Antibody variants against the YopE regulator

The target is the YopE regulator of Yersinia enterocolitica.

Target sequence: MYSFEQAITQLFQQLSLSIPDTIEPVIGVKVGEFACHITEHPVGQILMFTLPSLDNNNEKETLLSHNIFSQDILKPILSWDEVGGHPVLWNRQPLNNLDNNSLYTQLEMLVQGAERLQTSSLISPPRSFS

Starting heavy (HC) and light (LC) variable domains, each numbered sequentially: VH: QVQLQESGPGLVKPSETLSLTCTVSGFSVGDYNGHWVRQAPGKGLEWLGVIRDDGSTYYNTPFTSRLTISVDTSKNQFSLKLSSVTAADTAVYYCARERLVLLSHWGQGTLVTVSS VL: EIVLTQSPDFQSVTPKEKVTITCRASQSVSIHLHWYQQKPDQSPKLLIKHINTLNSGIPSRFSGSGSGTDFTLTINSLEAEDAATYYCQQNDSDPYTFGQGTKLEIK

A model of the two together, with the target as the first chain:
């Protein structure tokens, strides 16, 4: 079973980043243009999130279609933060699942999701009640 | 969807400059390191060099005098120039994006033949 | 420059058998050793990252092991589609280097 600090240390080693003397409760990693944040929330779970740039021309149906259910637990969820007034893209997994899906994989999936939203202007086929 | 596509002349005469362009989509070329790798027919992969997101470059030692890698953010492209080519430079040339320190996305490659 | 030496250069293998490919680095590369698969006329495909982590979509019959200078790629039960050339690659230091490759063919 991994601690949060052990998991962050492994991630930083994999990314060739300097491991800080003290692991803060919220860790920031910049990937391309995306500022990604990593924290243990709730206890026993790893939350990663970033604030995506959305194409303002996207229809609500297109944005909602992003959240369709998936067999991949790490597929990011697009949400609106009412308090902050901005979109948030996030994923979460149990800390005890790291033998199956590393933090590297979780971060990769978050960034991939953010990249798709940024360039998506893609016309999704419309479907009922999306 | 992240895509990389190499383009350029397939035939180059000896002593001339080989010039290739990698056109990328699904990401901004200035946000990630871009790599060039080549493969002579029937041979292994040879790393040529990288242009980093800060504009710095690093070229593999045999190519330091002949190789230039550059980026054009307005066209979302990065490019390779290899001067004074010989038949030994005949190869398939690949561009690739580094993300999270790994070369996970590659172009399909383009064959360049150096022929007198 | 870090030289990666693979063994063997070529191997002809019967389906369902276990295949082992080794990669030796001229100096330690820490955990920064990765494996690529290249099928004829295709681009290289990332197979295993950081010694032993399968890339997304890679079948569980593939595994990696090793540390420091000595690394192994294992295919536990070879399938026909695994006929390809396999390369180890390090990014511990510039320049990035690849092993010379190991070509696998099906008997």
């Amino acid at each position: 079973m991994y601690s949060f600090e052990q998991a962050i240390t492994q991630l930083f080693q994999q990314l060739s980043l300097s491991i800080p003397d003290t692991i803060e409760p919220v860790i920031g990693v910049k990937v391309g243009e995306f500022a990604c944040h990593i924290t243990e929330h709730p206890v026993g779970q790893i939350l990663m999130f970033t604030l995506p740039s959305l194409d303002n021309n996207n229809e609500k149906e297109t944005l909602l279609s992003h959240n369709i259910f998936s067999q991949d637990i790490l597929k990011p969820i697009l949400s609106w933060d009412e308090v902050g007034g901005h979109p948030v893209l996030w994923n979460r997994q149990p800390l005890n699942n790291l033998d199956n899906n590393s933090l590297y994989t979780q971060l990769e999936m978050l960034v991939q999701g953010a990249e798709r939203l940024q360039t998506s202007s893609l016309i999704s086929p419309p479907r009922s009640f999306s | 969807q992240v895509q990389l596509q190499e383009s350029g002349p397939g035939l180059v005469k000896p002593s001339e400059t080989l010039s290739l362009t990698c056109t990328v989509s699904g990401f901004s070329v200035g946000d990630y390191n871009g790599h060039w790798v080549r493969q002579a027919p029937g041979k292994g992969l040879e790393w040529l060099g990288v242009i980093r997101d800060d504009g710095s470059t690093y070229y593999n030692t045999p190519f330091t005098s002949r190789l230039t890698i550059s980026v054009d953010t307005s066209k979302n492209q990065f490019s390779l120039k290899l001067s004074s080519v010989t038949a030994a430079d005949t190869a398939v040339y690949y561009c690739a994006r580094e993300r999270l320190v790994l070369l996970s996305h590659w172009g399909q490659g383009t064959l360049v033949t150096v022929s007198s | 420059e870090i030289v990666l030496t693979q063994s063997p250069d070529f191997q002809s293998v019967t389906p369902k058998e276990k295949v082992t490919i080794t990669c030796r680095a001229s100096q330690s590369v820490s955990i920064h050793l990765h494996w690529y698969q290249q099928k004829p006329d295709q681009s290289p495909k990332l197979l295993i990252k950081h010694i032993n982590t399968l890339n997304s979509g890679i079948p569980s019959r593939f595994s990696g092991s090793g540390s420091g200078t000595d690394f192994t790629l294992t295919i536990n039960s070879l399938e026909a589609e695994d006929a390809a050339t396999y390369y180890c690659q390090q990014n511990d230091s510039d320049p990035y280097t690849f092993g010379q490759g190991t070509k696998l063919e099906i008997k």

Every structure and outcome here is a computed prediction, and none has been confirmed by experiment.

1. The starting design is the current lead. Its HC Asp31 rests on target Gly32 near the like-charged Glu33, LC His32 grazes target Gln13, Gln14 and Ser16, and LC Lys49 lies against target Tyr104 and salt-bridges Glu108. Would you keep a variant with HC Asp31 to Asn, LC His32 to Tyr and LC Lys49 to Tyr? Drop it; predicted binding suffers badly. No reliable binding arrangement emerges. Losing the lysine's charge pair may contribute, but the edits cannot be separated.

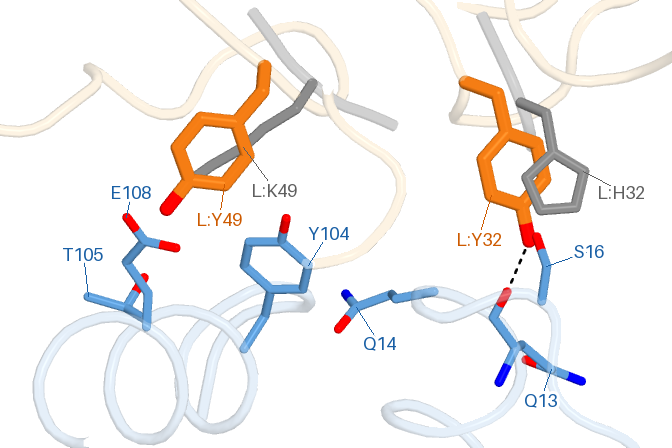
LC His32 to Tyr and LC Lys49 to Tyr, with old side chains gray, new ones orange, and target residues including Gln14, Tyr104 and Glu108 blue. In every panel, a dashed line is a polar contact in that particular model; a bond that most other predictions lack is treated as absent in the text.

2. HC Arg97 salt-bridges target Glu115, HC Leu102 leans on target Tyr104, and LC His32 makes only glancing contact. Does predicted affinity rise or fall with HC Arg97 to Tyr, HC Leu102 to Val and LC His32 to Leu? It falls sharply. LC Leu32 meets target Gln14 and Ser16, but HC Tyr97 has no stable partner and HC Val102 scarcely reaches target Tyr104. Removing the positive charge beside target Glu115 is a plausible cause.

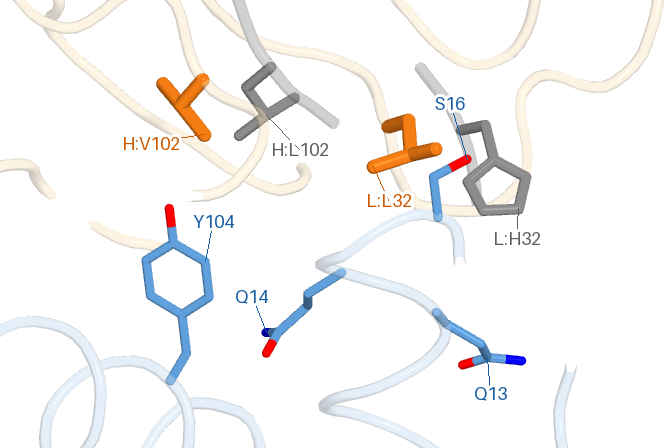
LC His32 to Leu and HC Leu102 to Val, with target Gln14, Ser16 and Tyr104.

3. HC Arg52 to Tyr, HC Ser104 to Lys and LC Asp92 to Asn all replace residues without lasting target contacts. How does this variant compare with the current lead? It is predicted to bind comparably, and the lead stays. HC Lys104 gains a salt bridge to target Glu108, which perhaps adds little because that glutamate already has positive partners.

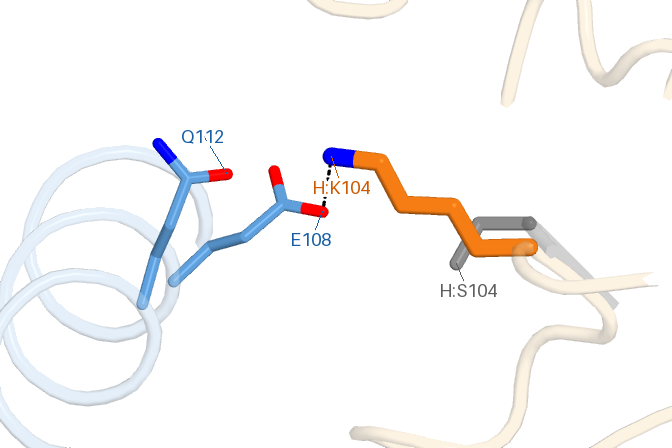
HC Ser104 to Lys, with target Glu108 and Gln112.

4. HC Tyr32 covers target Val31 and Gly32 and hydrogen-bonds to Glu115, while LC His32 brushes the target around Gln14. Is HC Tyr32 to Leu with LC His32 to Arg a gain, a loss or neutral? A large predicted loss, with no dependable model of the complex. Leucine cannot supply the tyrosine's hydrogen bond, though the long arginine may also fit poorly.

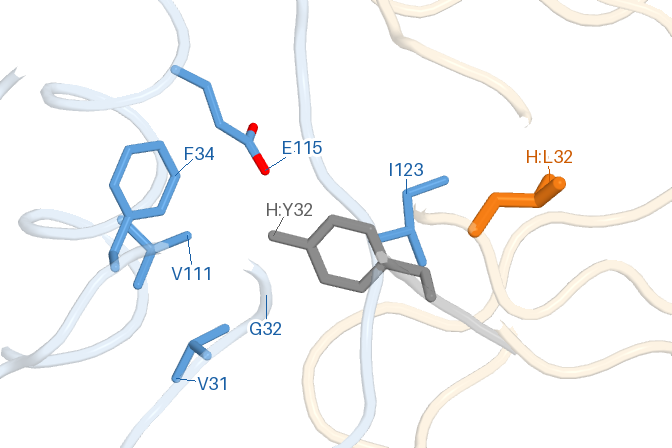
HC Tyr32 to Leu, with target Val31, Gly32 and Glu115.

5. HC Gly30 and Gly34 make no regular target contact, and LC His32 touches only lightly. Would you keep HC Gly30 to Ser, HC Gly34 to Leu and LC His32 to Asn? Either way; predicted binding hardly shifts, so the lead stands. HC Asp53 pairs with target Lys30 and LC His50 reaches target Asn101, while bonds to target Glu115 and the Gln14 backbone disappear. These changes may cancel.

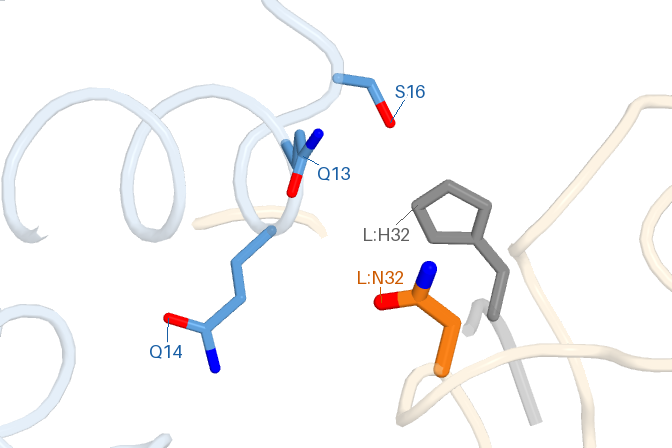
LC His32 to Asn, with target Gln13, Gln14 and Ser16.

6. HC Leu100 nestles among target Leu15, Val31, Tyr104, Leu107 and Glu108, and LC Ile31 lies against target Gln13 and Gln14. Does a variant with HC Leu100 to Tyr and LC Ile31 to Leu gain or lose affinity? It is predicted to lose a great deal, and its placement becomes uncertain. Tyrosine may be too bulky and polar for this mostly hydrophobic pocket, although the LC edit could share the blame.

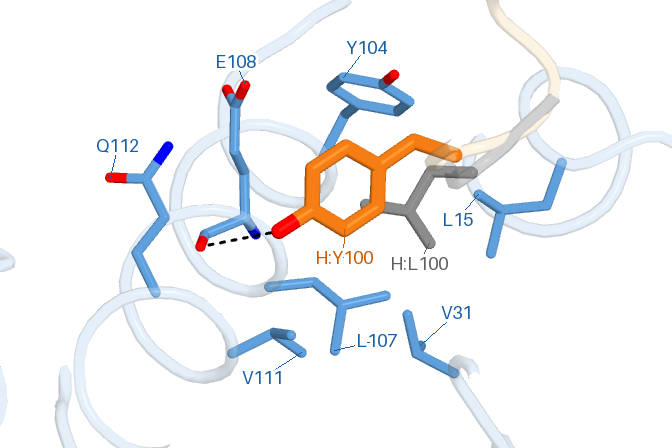
HC Leu100 to Tyr, with target Leu15, Val31, Tyr104 and Leu107.

7. LC Ile31 to Ser alone changes the side chain lying against target Gln13 and Gln14. How does it compare with the current lead? Modelled binding is worse. Serine only skims target Gln14, and LC His50 loses its bond to that residue's backbone. New contacts elsewhere do not compensate, suggesting that LC position 31 needs some nonpolar bulk against the glutamines.

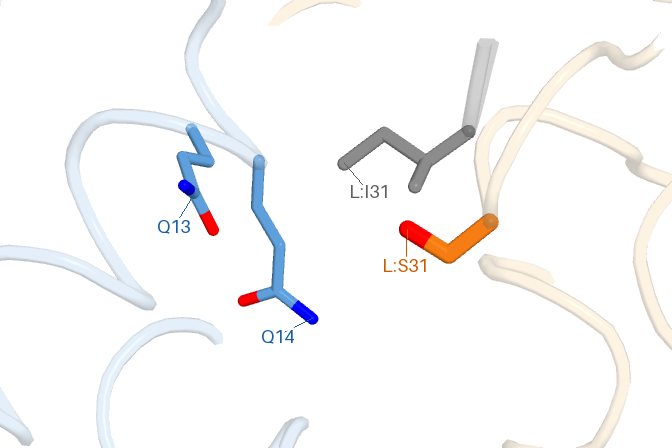
LC Ile31 to Ser, with target Gln13 and Gln14.

8. HC Tyr32 bonds to target Glu115, HC Leu100 fills the hydrophobic pocket, and HC Val101 touches target Leu15. Is combining HC Tyr32 to Gln, HC Leu100 to Lys and HC Val101 to Ile a gain, a loss or neutral? A severe computed loss, leaving no trustworthy pose. Burying a lysine's charge in that pocket would probably be costly, as might giving up the tyrosine ring.

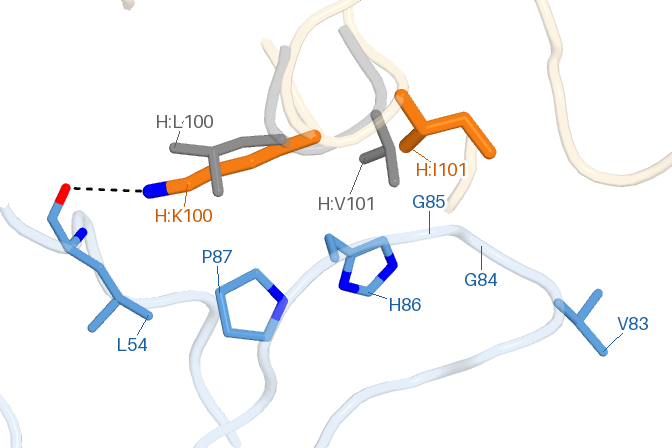
HC Leu100 to Lys and HC Val101 to Ile, with the old binder laid onto the new pose near target Leu54, Val83 and His86.

9. HC Gly26 just reaches target Thr119. Would you keep or drop HC Gly26 to Arg? Drop it; predicted binding suffers slightly. The arginine settles against target Thr119 and Ile123, while HC Arg99 loses its salt bridge to target Glu108. Replacing a flexible glycine may disturb the fit enough to offset the added contact.

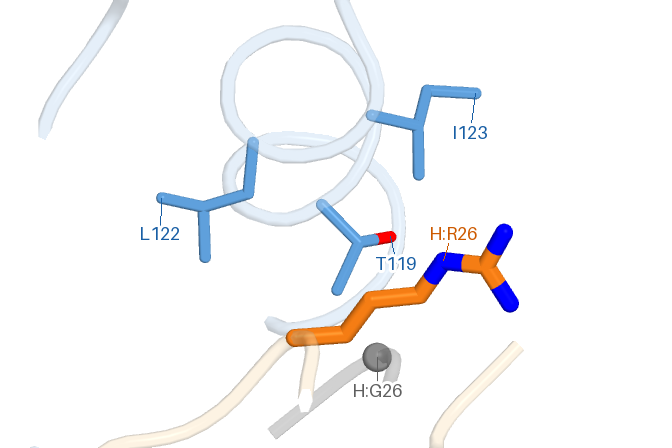
HC Gly26 to Arg, with target Thr119, Leu122 and Ile123.

10. HC Ser56 has no consistent target partner, and HC Val101 touches target Leu15. Do HC Ser56 to Thr and HC Val101 to Ala raise or lower predicted affinity? They probably lower it. Alanine still meets target Leu15, but despite new contacts elsewhere, HC Tyr32 and Arg97 lose their bonds to target Glu115, and HC Arg99 its bridge to target Glu108. Valine's bulk may help position the loop.

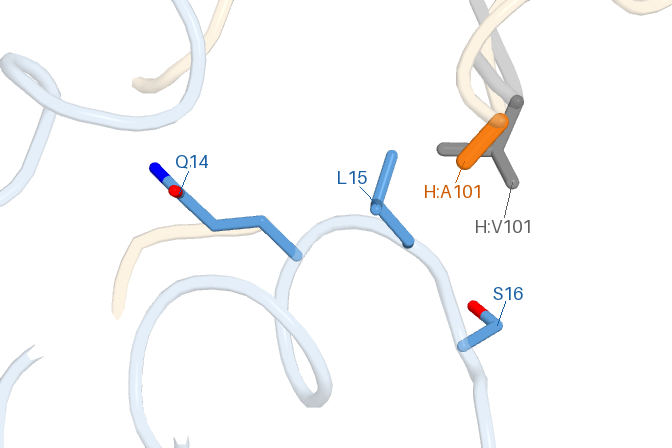
HC Val101 to Ala, with target Gln14, Leu15 and Ser16.

11. HC Tyr32 contacts target Val31, Gly32 and Glu115, while LC His50 sits against target Gln14 and Tyr104 and bonds to the Gln14 backbone. Following HC Tyr32 to Lys and LC His50 to Gln, how does the variant compare with the current lead? It is expected to bind far worse, and cannot be placed reliably. Both edits remove a ring from the interface, so either could be responsible.

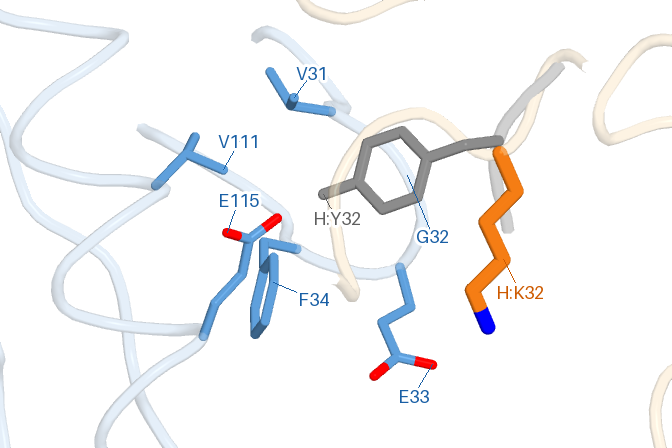
HC Tyr32 to Lys, with target Val31, Gly32 and Glu115.

12. HC Ser28 has no lasting contact, HC Leu102 leans on target Tyr104, and LC Ile31 meets target Gln13 and Gln14. Do HC Ser28 to Arg, HC Leu102 to Val and LC Ile31 to Val amount to a gain, a loss or neither? A predicted gain, and this variant becomes the current lead. HC Arg28 salt-bridges target Glu33, though HC Val102 only grazes target Tyr104. LC Val31 keeps its packing, while LC Ser30 hydrogen-bonds to target Gln13, and LC His32 to target Ser16 and the Gln13 backbone. Both the charge pair and a better-seated LC loop may help.

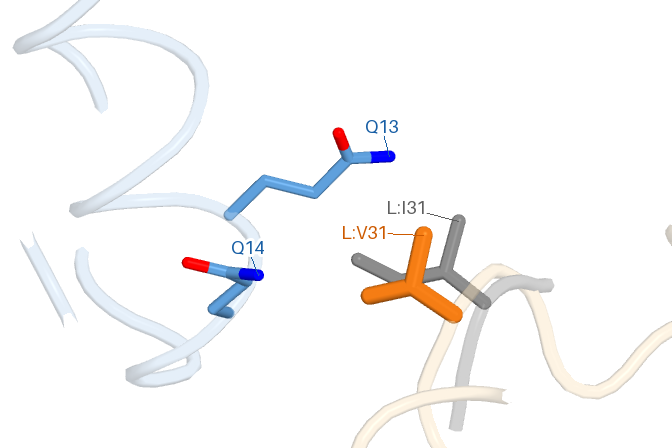
LC Ile31 to Val, with target Gln13 and Gln14.

13. HC Arg28 now pairs with target Glu33, while HC Arg52 has no firm target contact. Would you keep HC Arg28 to Ser with HC Arg52 to Tyr? Drop it; computed binding suffers. Neither new residue engages the target, although LC Asn52 and Thr53 pick up bonds to target Asn101. Since HC Tyr52 also appears in the neutral variant 3, the lost salt bridge is the likelier cause.

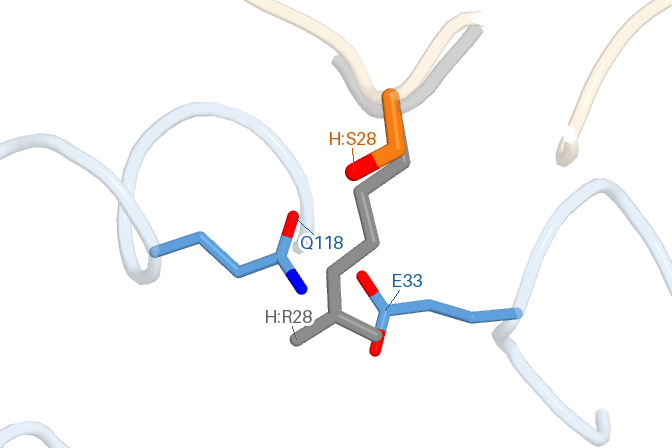
HC Arg28 to Ser, with target Glu33 and Gln118.

14. HC Asp31 touches target Gly32 and the like-charged Glu33, and LC His50 contacts target Gln14 and Tyr104. Is affinity gained or lost with HC Asp31 to His and LC His50 to Tyr? Much of the predicted affinity is lost. Both replacements keep the old contacts, so these do not explain the drop. Elsewhere, HC Arg28 parts from target Glu33, and LC Ser30 and Val31 from target Gln13, perhaps because larger side chains shift the fit.

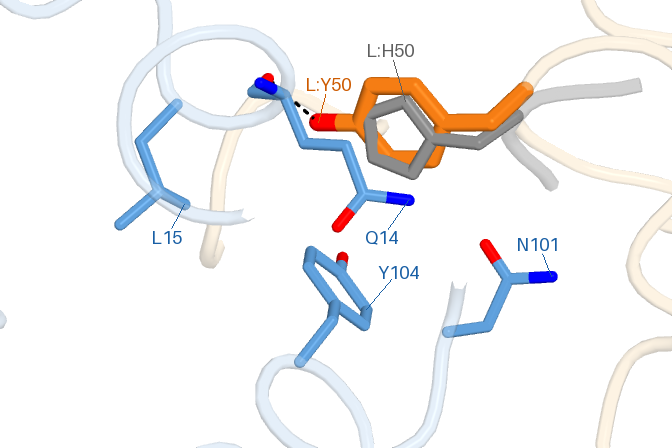
LC His50 to Tyr, with target Gln14, Asn101 and Tyr104.

15. HC Arg97 salt-bridges target Glu115, LC His32 bonds to target Gln13 and Ser16, and LC Lys49 engages target Tyr104 and Glu108. After HC Arg97 to His, LC His32 to Thr and LC Lys49 to Trp, how does binding compare with the current lead? It is predicted to be far worse, with no credible docking. Removing positive partners for both glutamates probably matters, but no edit is isolated.

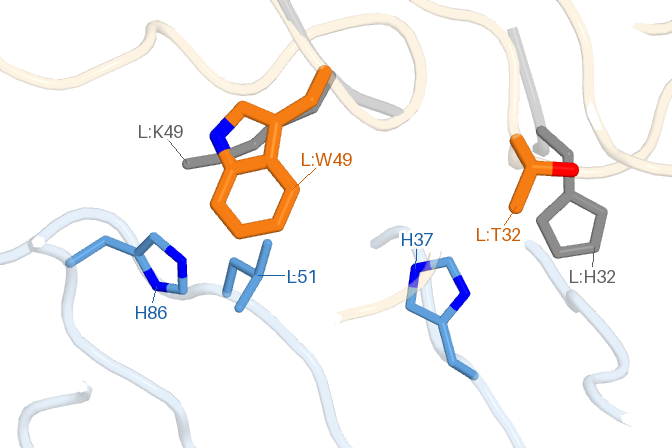
LC Lys49 to Trp and LC His32 to Thr, with the old binder laid onto the new pose near target His37, Leu51 and His86.

16. LC Asn52 lacks a stable target contact, and LC Thr53 brushes target Thr105. Is LC Asn52 to Asp with LC Thr53 to Asn a gain, a loss or neutral? A predicted gain, and both edits join the current lead. LC Asp52 hydrogen-bonds to target Asn101, while LC Asn53 rests against that residue and bonds to target Thr105. These short polar side chains appear to suit this polar stretch of helix.

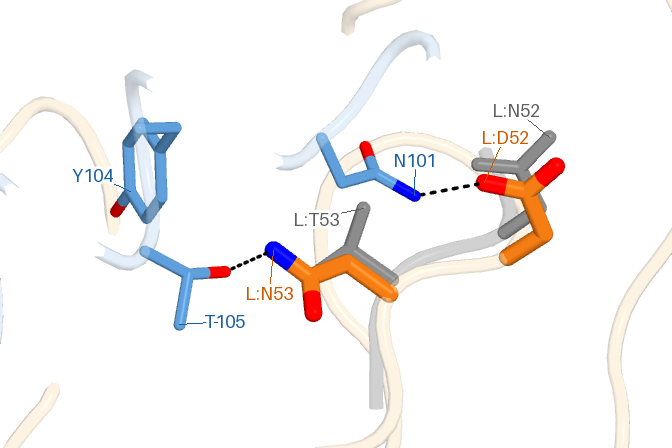
LC Asn52 to Asp and LC Thr53 to Asn, with target Asn101, Tyr104 and Thr105.

17. HC Arg99 salt-bridges target Glu115, HC Val102 grazes target Tyr104, and LC Asp52 bonds to target Asn101. Would you keep HC Arg99 to Glu, HC Val102 to Leu and LC Asp52 to Asn? Either way; modelled binding is about the same, and the lead stays. HC Glu99 sits near the like charges of target Glu108 and Glu115, HC Leu102 regains its packing, and LC Asn52 keeps the hydrogen bond. The arginine's bridge may be worth little, or the leucine may mask its loss.

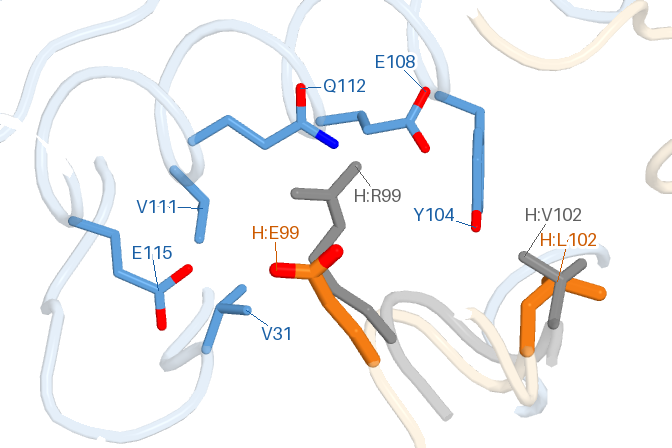
HC Arg99 to Glu and HC Val102 to Leu, with target Tyr104, Glu108 and Glu115.

18. HC Arg99 to Phe alone replaces the side chain that lies along target Glu115 and pairs with its charge. Does the variant gain or lose affinity? It is predicted to gain slightly, and becomes the current lead. The ring settles on target Val111 and Gln112. Covering this helix surface seems to repay the lost salt bridge, perhaps because HC Arg97 still pairs with target Glu115.

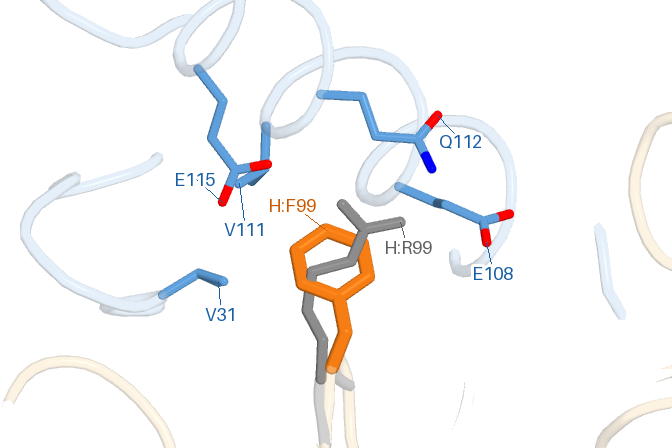
HC Arg99 to Phe, with target Val111, Gln112 and Glu115.

Variant 18 ranks highest overall, with predicted binding far better than the start. It carries HC Arg28, Phe99 and Val102, and LC Val31, Asp52 and Asn53.

Final sequence: VH: QVQLQESGPGLVKPSETLSLTCTVSGFRVGDYNGHWVRQAPGKGLEWLGVIRDDGSTYYNTPFTSRLTISVDTSKNQFSLKLSSVTAADTAVYYCAREFLVVLSHWGQGTLVTVSS VL: EIVLTQSPDFQSVTPKEKVTITCRASQSVSVHLHWYQQKPDQSPKLLIKHIDNLNSGIPSRFSGSGSGTDFTLTINSLEAEDAATYYCQQNDSDPYTFGQGTKLEIK

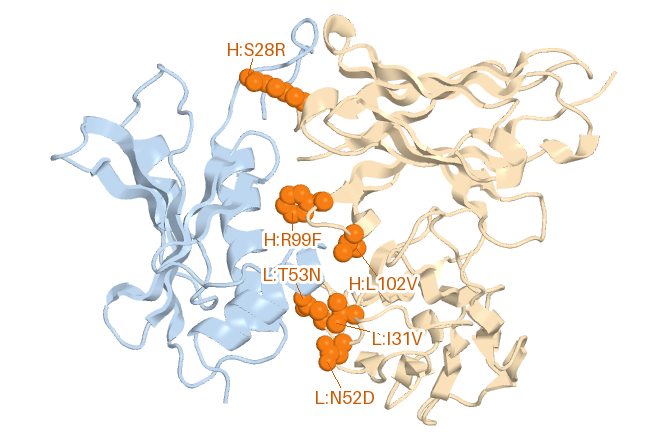
The whole final complex, with the target pale blue, the binder pale orange and side chains that differ from the start as orange spheres.

Against this target, the predictions favor a hydrophobic center: HC Leu100 in the pocket lined by target Leu15, Val31, Tyr104 and Leu107, HC Val101 on target Leu15 and, by a small margin, HC Phe99 on target Val111 and Gln112. Around it, they favor partners for the target's glutamates, with HC Arg97 and Tyr32 at target Glu115 and LC Lys49 at target Glu108. HC Arg28 also seems useful, although its bridge to target Glu33 is not among the final model's main contacts.

Along target Gln13, Gln14 and Ser16, the favored arrangement is a branched nonpolar residue at LC position 31, with hydrogen bonds from LC Ser30, His32 and His50. Short polar residues, LC Asp52 and Asn53, suit target Asn101.

The predictions disfavor shrinking LC position 31 to serine and, mildly, arginine at HC position 26. Variants that put tyrosine or lysine at HC position 100, or replace HC Tyr32, HC Arg97, LC Lys49 or LC His50, all fare far worse, though each carries other edits too. An added contact does not ensure better predicted binding, especially when existing ones are lost.